# Mutations in a nanobody against a bacterial DUF3024 domain-containing protein

The nanobody covers a surface of the bacterial DUF3024 domain-containing protein formed mostly by loops, including the C-terminal tail, with some helix and strand residues. All structures and outcomes here are computed rather than measured, and real binding may differ.

Target sequence: MTDQARRGEAAPRAPLSSSSMRLPVRVRTQAEFVLAKFCREQIAPAVADQVRLEYEVHGLTAILVERRPPWPSQTPDEEWQRIPIARFRFTVDSARWTLDWPDRDDRWHRYEFTGAKTLAGLLREVDRDPTGIFWG

Starting nanobody: QVQLVESGGGLVQAGGSLRLSCVVSGSIGRNYLVGWYRQAPGKQRELVAAIDSRGNTGYVDSVKGRFTISKDNAKKTVYLQMNSLKPEDTADYFCNLLYRGKGWTAVWGQGTQVTVSS

A model of the two together, with the target as the first chain:
Amino acid sequence: MTDQARRGEAAPRAPLSSSSMRLPVRVRTQAEFVLAKFCREQIAPAVADQVRLEYEVHGLTAILVERRPPWPSQTPDEEWQRIPIARFRFTVDSARWTLDWPDRDDRWHRYEFTGAKTLAGLLREVDRDPTGIFWG
Amino acid sequence: QVQLVESGGGLVQAGGSLRLSCVVSGSIGRNYLVGWYRQAPGKQRELVAAIDSRGNTGYVDSVKGRFTISKDNAKKTVYLQMNSLKPEDTADYFCNLLYRGKGWTAVWGQGTQVTVSS
């Protein structure tokens, strides 16, 4: 009697580097909801032609980005400057987020924060900006 | 609350000079942009010159070489030095401050009139 019990057990997938992994669907959905809400709420309608906030998601990383026209006038959106404000990285093993800030050369540095490691909690810290490192 | 007060406008002969001042009161943080705008009767308000918190400046082509925007951080004042004035510079001049309060927002001054006679 031949039975299917010995059908190949799939070999464990080799661990991927963090840069090649993507956010789990539920994590990405929640992250985009929180980021979109933040970006929308931070810009008074009267100044939307002078500054906007956007977010980008790549792999396990989300980046909060400020957009500015080169001159405060009506220009095509693709010509607006892109200014990174904060980077949020998801750690799969711990299901926690970390926060980074960009220096003048767009190099990322870890922001030491002892509060909540949720994306919403880190966004509140960016909003509050007690050190002035995110918004100047 | 943040407020702006412009001064320095007036009547001047063509070829003359004026210096406008925009005094900022209140807390605006370290990341801001100040623009001088002008509005002639029946025309849309247009940007003339801008200076950011880092001192980077920009000008509309019609005033380059004639107008200079500058700031004095200690006095919390932004200046517009206007030289070689022409009748077409006649307008109400306003300063605008883009700054971070509860999010990004802006405030306008009341305006100061500049009239250039030929």
């Amino acid at each position: 009697m031949t039975d299917q019990a010995r059908r190949g057990e799939a070999a464990p997938r080799a661990p991927l580097s963090s840069s090649s992994m993507r956010l789990p669907v539920r994590v990405r959905t929640q992250a985009e909801f929180v980021l979109a809400k933040f970006c929308r709420e931070q810009i008074a309608p009267a100044v939307a032609d002078q500054v906007r906030l956007e977010y980008e998601v790549h792999g396990l990383t989300a980046i909060l980005v400020e957009r500015r026209p080169p001159w405060p006038s009506q220009t095509p959106d693709e010509e607006w400057q892109r200014i990174p404000i904060a980077r949020f990285r998801f750690t799969v093993d711990s299901a926690r987020w970390t926060l980074d800030w960009p220096d003048r050369d767009d190099r990322w540095h870890r922001y030491e924060f002892t509060g909540a490691k949720t994306l919403a909690g880190l966004l509140r810290e960016v909003d509050r900006d007690p050190t002035g490192i995110f918004w100047g | 609350q943040v407020q702006l007060v412009e001064s320095g406008g007036g009547l001047v002969q063509a070829g003359g000079s004026l210096r406008l001042s925009c005094v900022v009161s209140g807390s605006i943080g370290r990341n801001y942009l100040v623009g001088w705008y002008r509005q002639a009767p029946g025309k849309q308000r247009e940007l003339v010159a801008a200076i950011d918190s880092r001192g980077n400046t920009g000008y509309v082509d019609s005033v380059k070489g004639r107008f200079t925007i500058s700031k004095d951080n200690a006095k919390k004042t932004v200046y517009l030095q206007m030289n070689s004035l022409k009748p077409e510079d006649t307008a109400d001049y306003f300063c605008n401050l883009l700054y971070r309060g509860k999010g990004w927002t802006a405030v306008w001054g009341q305006g100061t009139q500049v009239t250039v006679s030929s």

Numbering is sequential along each chain, not by an antibody scheme. At the start, CDR3 lies against target residues including Gln42, Val51 and Trp135, CDR1 meets the tail, and framework Leu47 rests on target Trp71 and Pro72. Each trial mutates the parent sequence, the best nanobody so far, and is compared with it.

Trial 1. Y32T+L33R changes CDR1, where Tyr32 has no stable contact and Leu33 grazes target Arg68. The pair is predicted to boost binding and is carried forward. Thr32 stays free, while Arg33 and binder Ala50 settle against target Trp71. Arginine stacks well on aromatic rings, which may explain the gain.

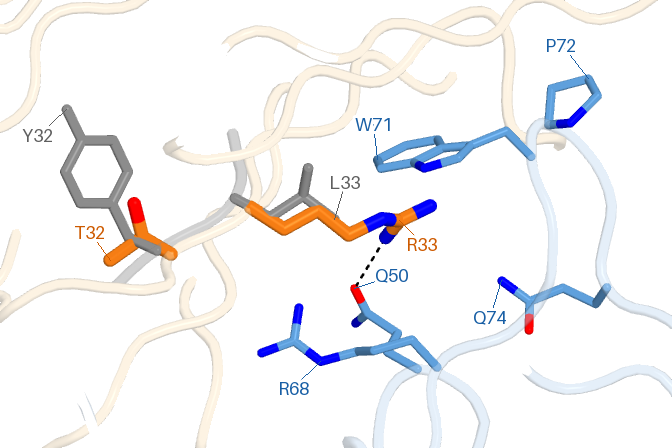
Y32T+L33R, with old side chains in gray, new ones in orange, and target residues including Arg68 and Trp71 in blue. These views use one predicted model apiece and draw its polar contacts as dashes; only those that persist from model to model count as bonds in the text.

Trial 2. In R30I+T57I+W104F, Arg30 initially contacts target Gly132 and Gly136, and Thr57 brushes target Trp71. CDR3 Trp104 pairs its backbone with target Gln42 and Ala44 and lies against Ile43, Val51, Glu66 and Trp135. A boost in binding is predicted, and this becomes the parent sequence. Neither isoleucine makes a lasting contact. The nanobody shifts, and Phe104 keeps the Gln42 bond while sitting among target Ile43, Val51, Leu53 and Trp135. Binder Asp52 gains a salt bridge to target Arg68, and Ser53 reaches target Gly136, although Arg33 leaves Trp71. The smaller ring may suit the hydrophobic pocket better, but its effect is not isolated.

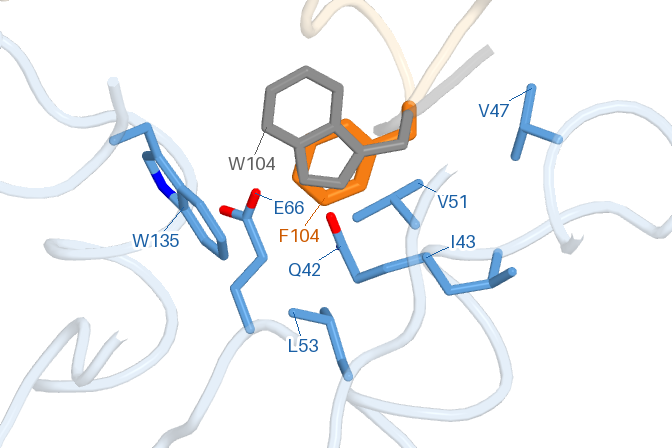
W104F among target Ile43, Val51, Leu53 and Trp135.

Trial 3. R54V+R100I replaces two arginines. CDR2 Arg54 hydrogen-bonds to target Arg104 and the backbone of Ile133 and Phe134. CDR3 Arg100 hydrogen-bonds to target Gln42, forms a salt bridge with Asp127 and rests on Trp135. The mutations are predicted to diminish binding sharply. No reliable bound arrangement emerges, plausibly because hydrophobic side chains cannot replace those polar links.

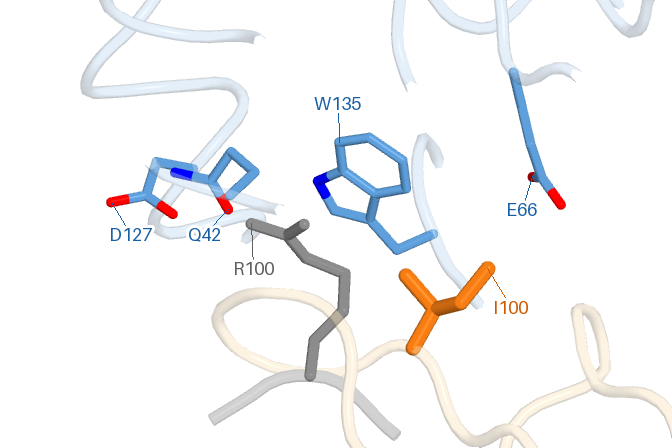
R100I with target Gln42, Asp127 and Trp135.

Trial 4. D52S+R100K alters CDR2 Asp52, which contacts target Arg68 and Gly136, and Arg100, the partner of target Asp127. Predicted binding is greatly diminished. Lys100 keeps the same kinds of contact as arginine, whereas Ser52 only grazes Arg68. The lost salt bridge is a likely cause, though lysine may also be an imperfect substitute.

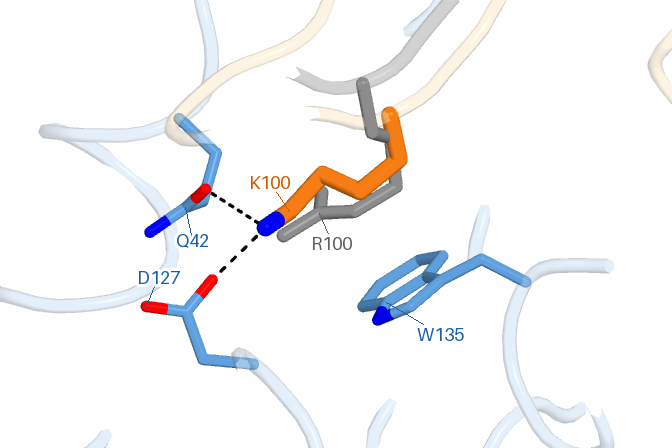
R100K with target Gln42, Asp127 and Trp135.

Trial 5. R54D+I57T reverses the charge of Arg54, which bonds to the target's tail, and reverts the non-contacting Ile57. This is predicted to diminish binding. In a shifted pose, Asp54 forms a salt bridge with target Arg104, but the tail bonds disappear and binder Ser53 leaves target Gly136. The new charge pair apparently does not compensate.

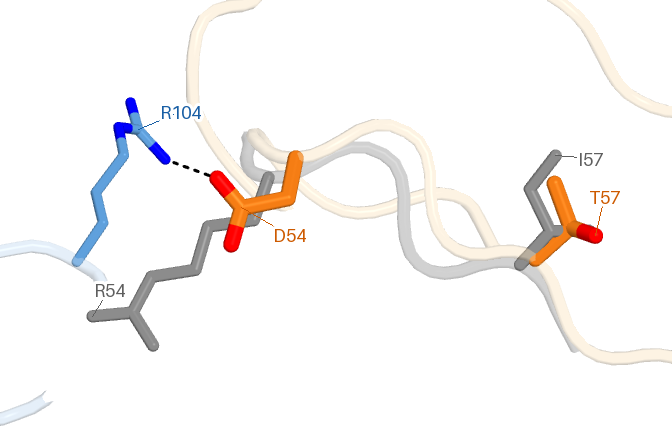
R54D+I57T near target Arg104, with the old binder laid onto the new pose.

Trial 6. G58W+N96T+G103T changes residues that lightly touch target Trp71, Gln50 and Gln42, respectively. Binding is predicted to diminish steeply. Trp58 and Thr103 press against their target neighbors, while Thr96 makes no stable contact. The nanobody moves, losing the Asp52 salt bridge and some tail contacts, perhaps displaced by the added bulk.

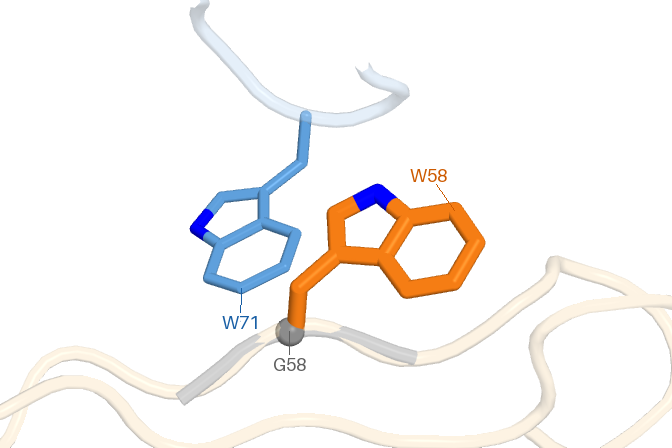
G58W beside target Trp71, with the old binder laid onto the new pose.

Trial 7. Y59F+R100Q+F104L involves Tyr59, which skims target Trp71, Arg100, paired with target Asp127, and Phe104 in the hydrophobic pocket. Together they are predicted to diminish binding severely. The complex cannot be placed with confidence. Loss of both the charge and the ring from CDR3 is a plausible reason.

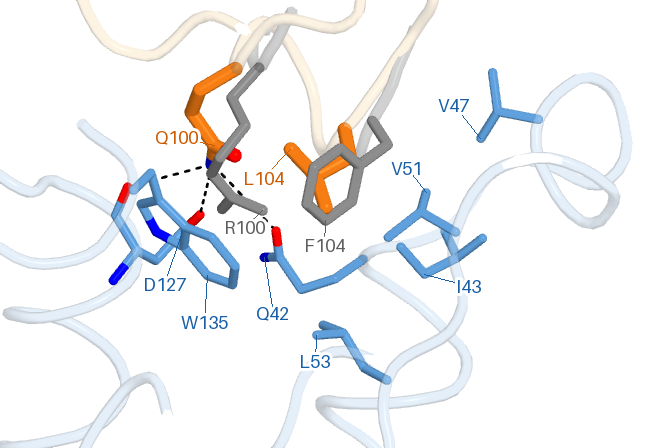
R100Q+F104L with target Gln42, Val51, Asp127 and Trp135.

Trial 8. R33Y+F104Y replaces Arg33, which now forms a salt bridge with target Glu66 and lies against Arg68, and the pocket residue Phe104. The prediction is diminished binding. Tyr33 retains only the Arg68 contact. Tyr104 hydrogen-bonds to target Glu66 but loses Gln42 and Trp135, and the pose shifts, with the binder's Asp52 salt bridge broken. Either the missing charge or the added hydroxyl could be responsible.

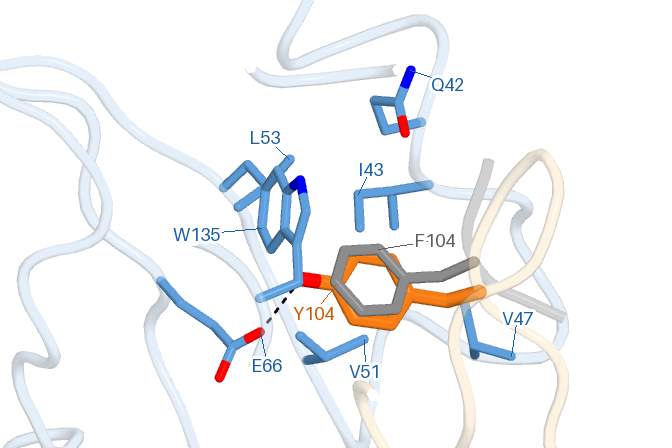
F104Y among target Ile43, Val51, Leu53 and Glu66.

Trial 9. D52Y+N96G changes Asp52, the partner of target Arg68, and Asn96, at the edge of target Gln50. The pair is predicted to diminish binding. Tyr52 leans on Arg68, Gly96 has no stable contact, and binder Tyr37 and Trp108 reach Gln50. These additions seem not to make up for the salt bridge.

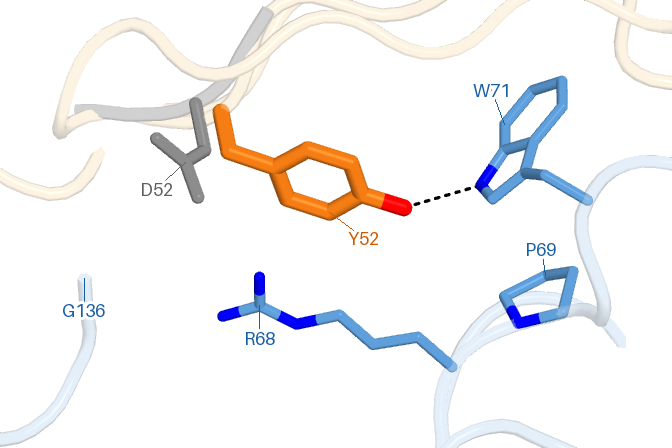
D52Y with target Arg68, Trp71 and Gly136.

Trial 10. S53A+F104L alters Ser53, which rests on target Gly136, and Phe104 in the pocket. Predicted binding diminishes sharply, and no dependable pose is found. Leucine may fill the pocket less well than an aromatic ring, consistent with trial 7, although losing the serine hydroxyl could also matter.

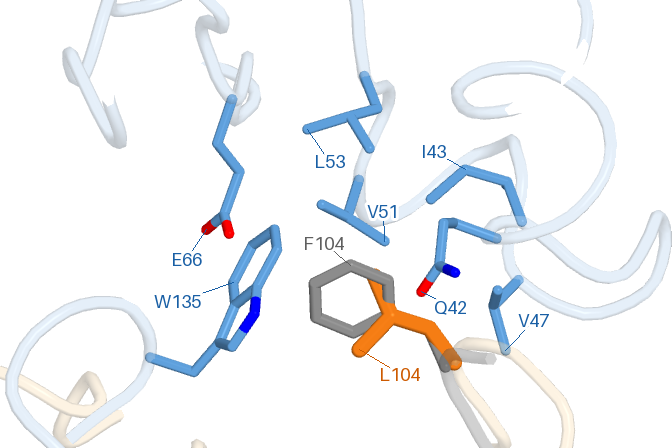
F104L among target Ile43, Val51, Leu53 and Trp135.

Trial 11. Y59E+R100Q replaces Tyr59, marginally touching target Trp71, and Arg100, which engages target Gln42, Asp127 and Trp135. This is predicted to diminish binding greatly. Glu59 remains peripheral, and Gln100 keeps Gln42 and Trp135 but loses the salt bridge. Binder Arg54 also releases target Phe134. The result suggests that position 100 needs a positive charge.

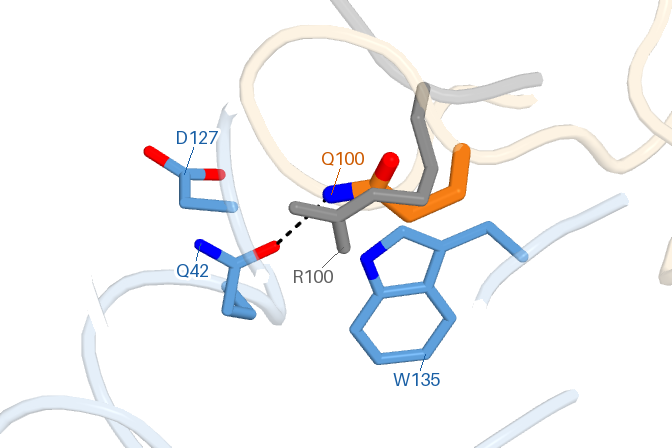
R100Q with target Gln42, Asp127 and Trp135.

Trial 12. I51H+T105V changes CDR2 Ile51, which has no stable contact, and CDR3 Thr105, which grazes target Val47. The mutations are predicted to boost binding and join the parent sequence. Neither new residue adds a contact, but binder Ser53 gains a hydrogen bond to the backbone of target Gly136. The direct contacts do not explain the gain, which may be indirect.

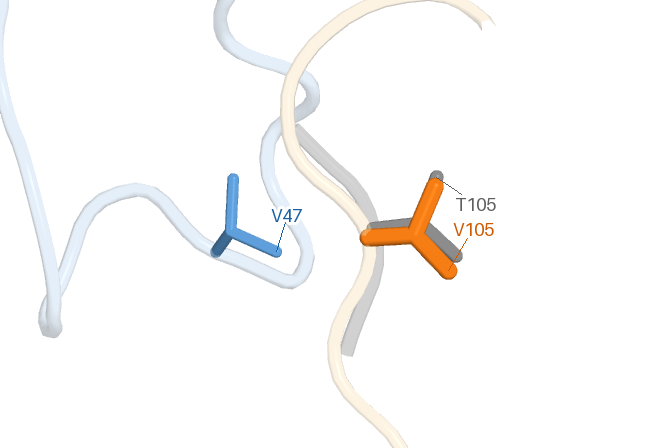
T105V beside target Val47.

Trial 13. R33T+G58N+A106D replaces Arg33, paired with target Glu66, Gly58, near target Trp71, and Ala106, which brushes target Val47 and Gln50. Strongly diminished binding is predicted. Thr33 and Asp106 hydrogen-bond to target Arg68 and Gln50, respectively, and Asn58 meets Trp71. Binder Arg54 takes over Glu66, while Asp52 loses its salt bridge and Ser53 its hold on the tail. This rearrangement of CDR2 contacts probably outweighs the new bonds.

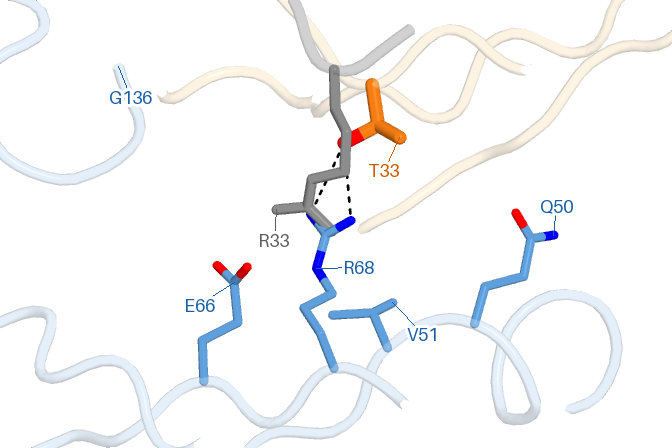
R33T with target Glu66, Arg68 and Gly136.

Trial 14. G58A+G103L adds side chains to glycines that skim target Trp71 and Gln42. It is predicted to diminish binding substantially. Both new residues press on those neighbors, but binder Ser53 and Arg54 lose contact with target Gly136. As in trial 6, filling these spaces may pry CDR2 from the tail.

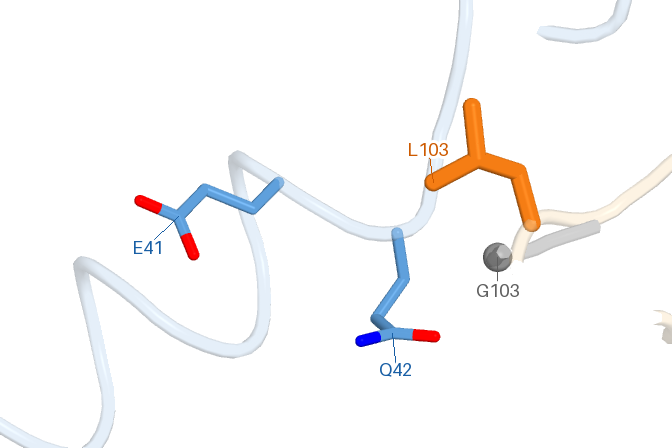
G103L beside target Glu41 and Gln42.

Trial 15. D52W+L98F enlarges Asp52, paired with target Arg68, and CDR3 Leu98, seated on target Val47 and Val51. Binding is predicted to diminish sharply. Trp52 lies against target Arg68 and Trp71, Phe98 trades Val47 for target Gln50, and binder Arg54 leaves target Gly136. The missing salt bridge is again a likely contributor.

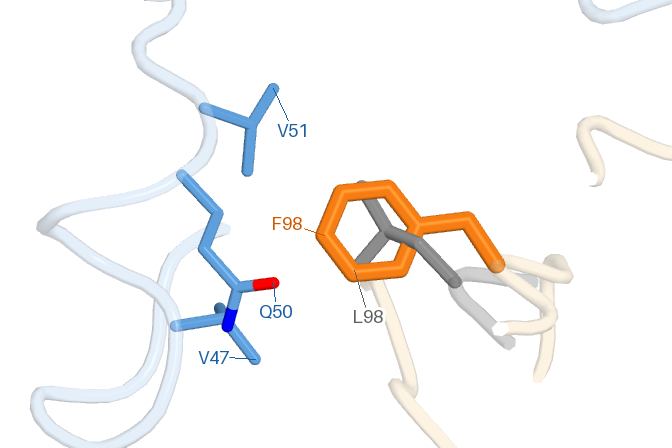
L98F with target Val47, Gln50 and Val51.

The best design comes from trial 12 and carries R30I+Y32T+L33R+I51H+T57I+W104F+T105V. These mutations are predicted to boost binding greatly over the start, and the interface is modelled with confidence.

Final nanobody: QVQLVESGGGLVQAGGSLRLSCVVSGSIGINTRVGWYRQAPGKQRELVAAHDSRGNIGYVDSVKGRFTISKDNAKKTVYLQMNSLKPEDTADYFCNLLYRGKGFVAVWGQGTQVTVSS

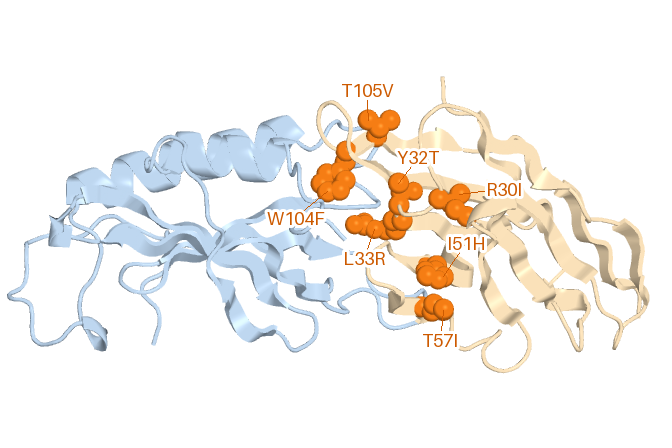
The final complex, with the target in pale blue, the binder in pale orange, and side chains that differ from the start as orange spheres.

Because the mutations come in groups, preferences at single positions are inferences. In CDR3, the predictions favor phenylalanine at 104 for the pocket of target Ile43, Val51, Leu53 and Trp135, leucine at 98 against target Val47 and Val51, and arginine at 100 for target Gln42 and Asp127. They favor complementary charges nearby, with binder Arg33 facing target Glu66 and binder Asp52 facing target Arg68. Hydrogen-bond donors, Ser53 and Arg54, hold the backbone of the target's tail, while nonpolar Leu47, Ala50 and Val60 cover target Trp71 and Pro72. The predictions disfavor removing these charges, putting leucine or tyrosine at 104, and enlarging binder Gly58 and Gly103, even where doing so creates new contacts.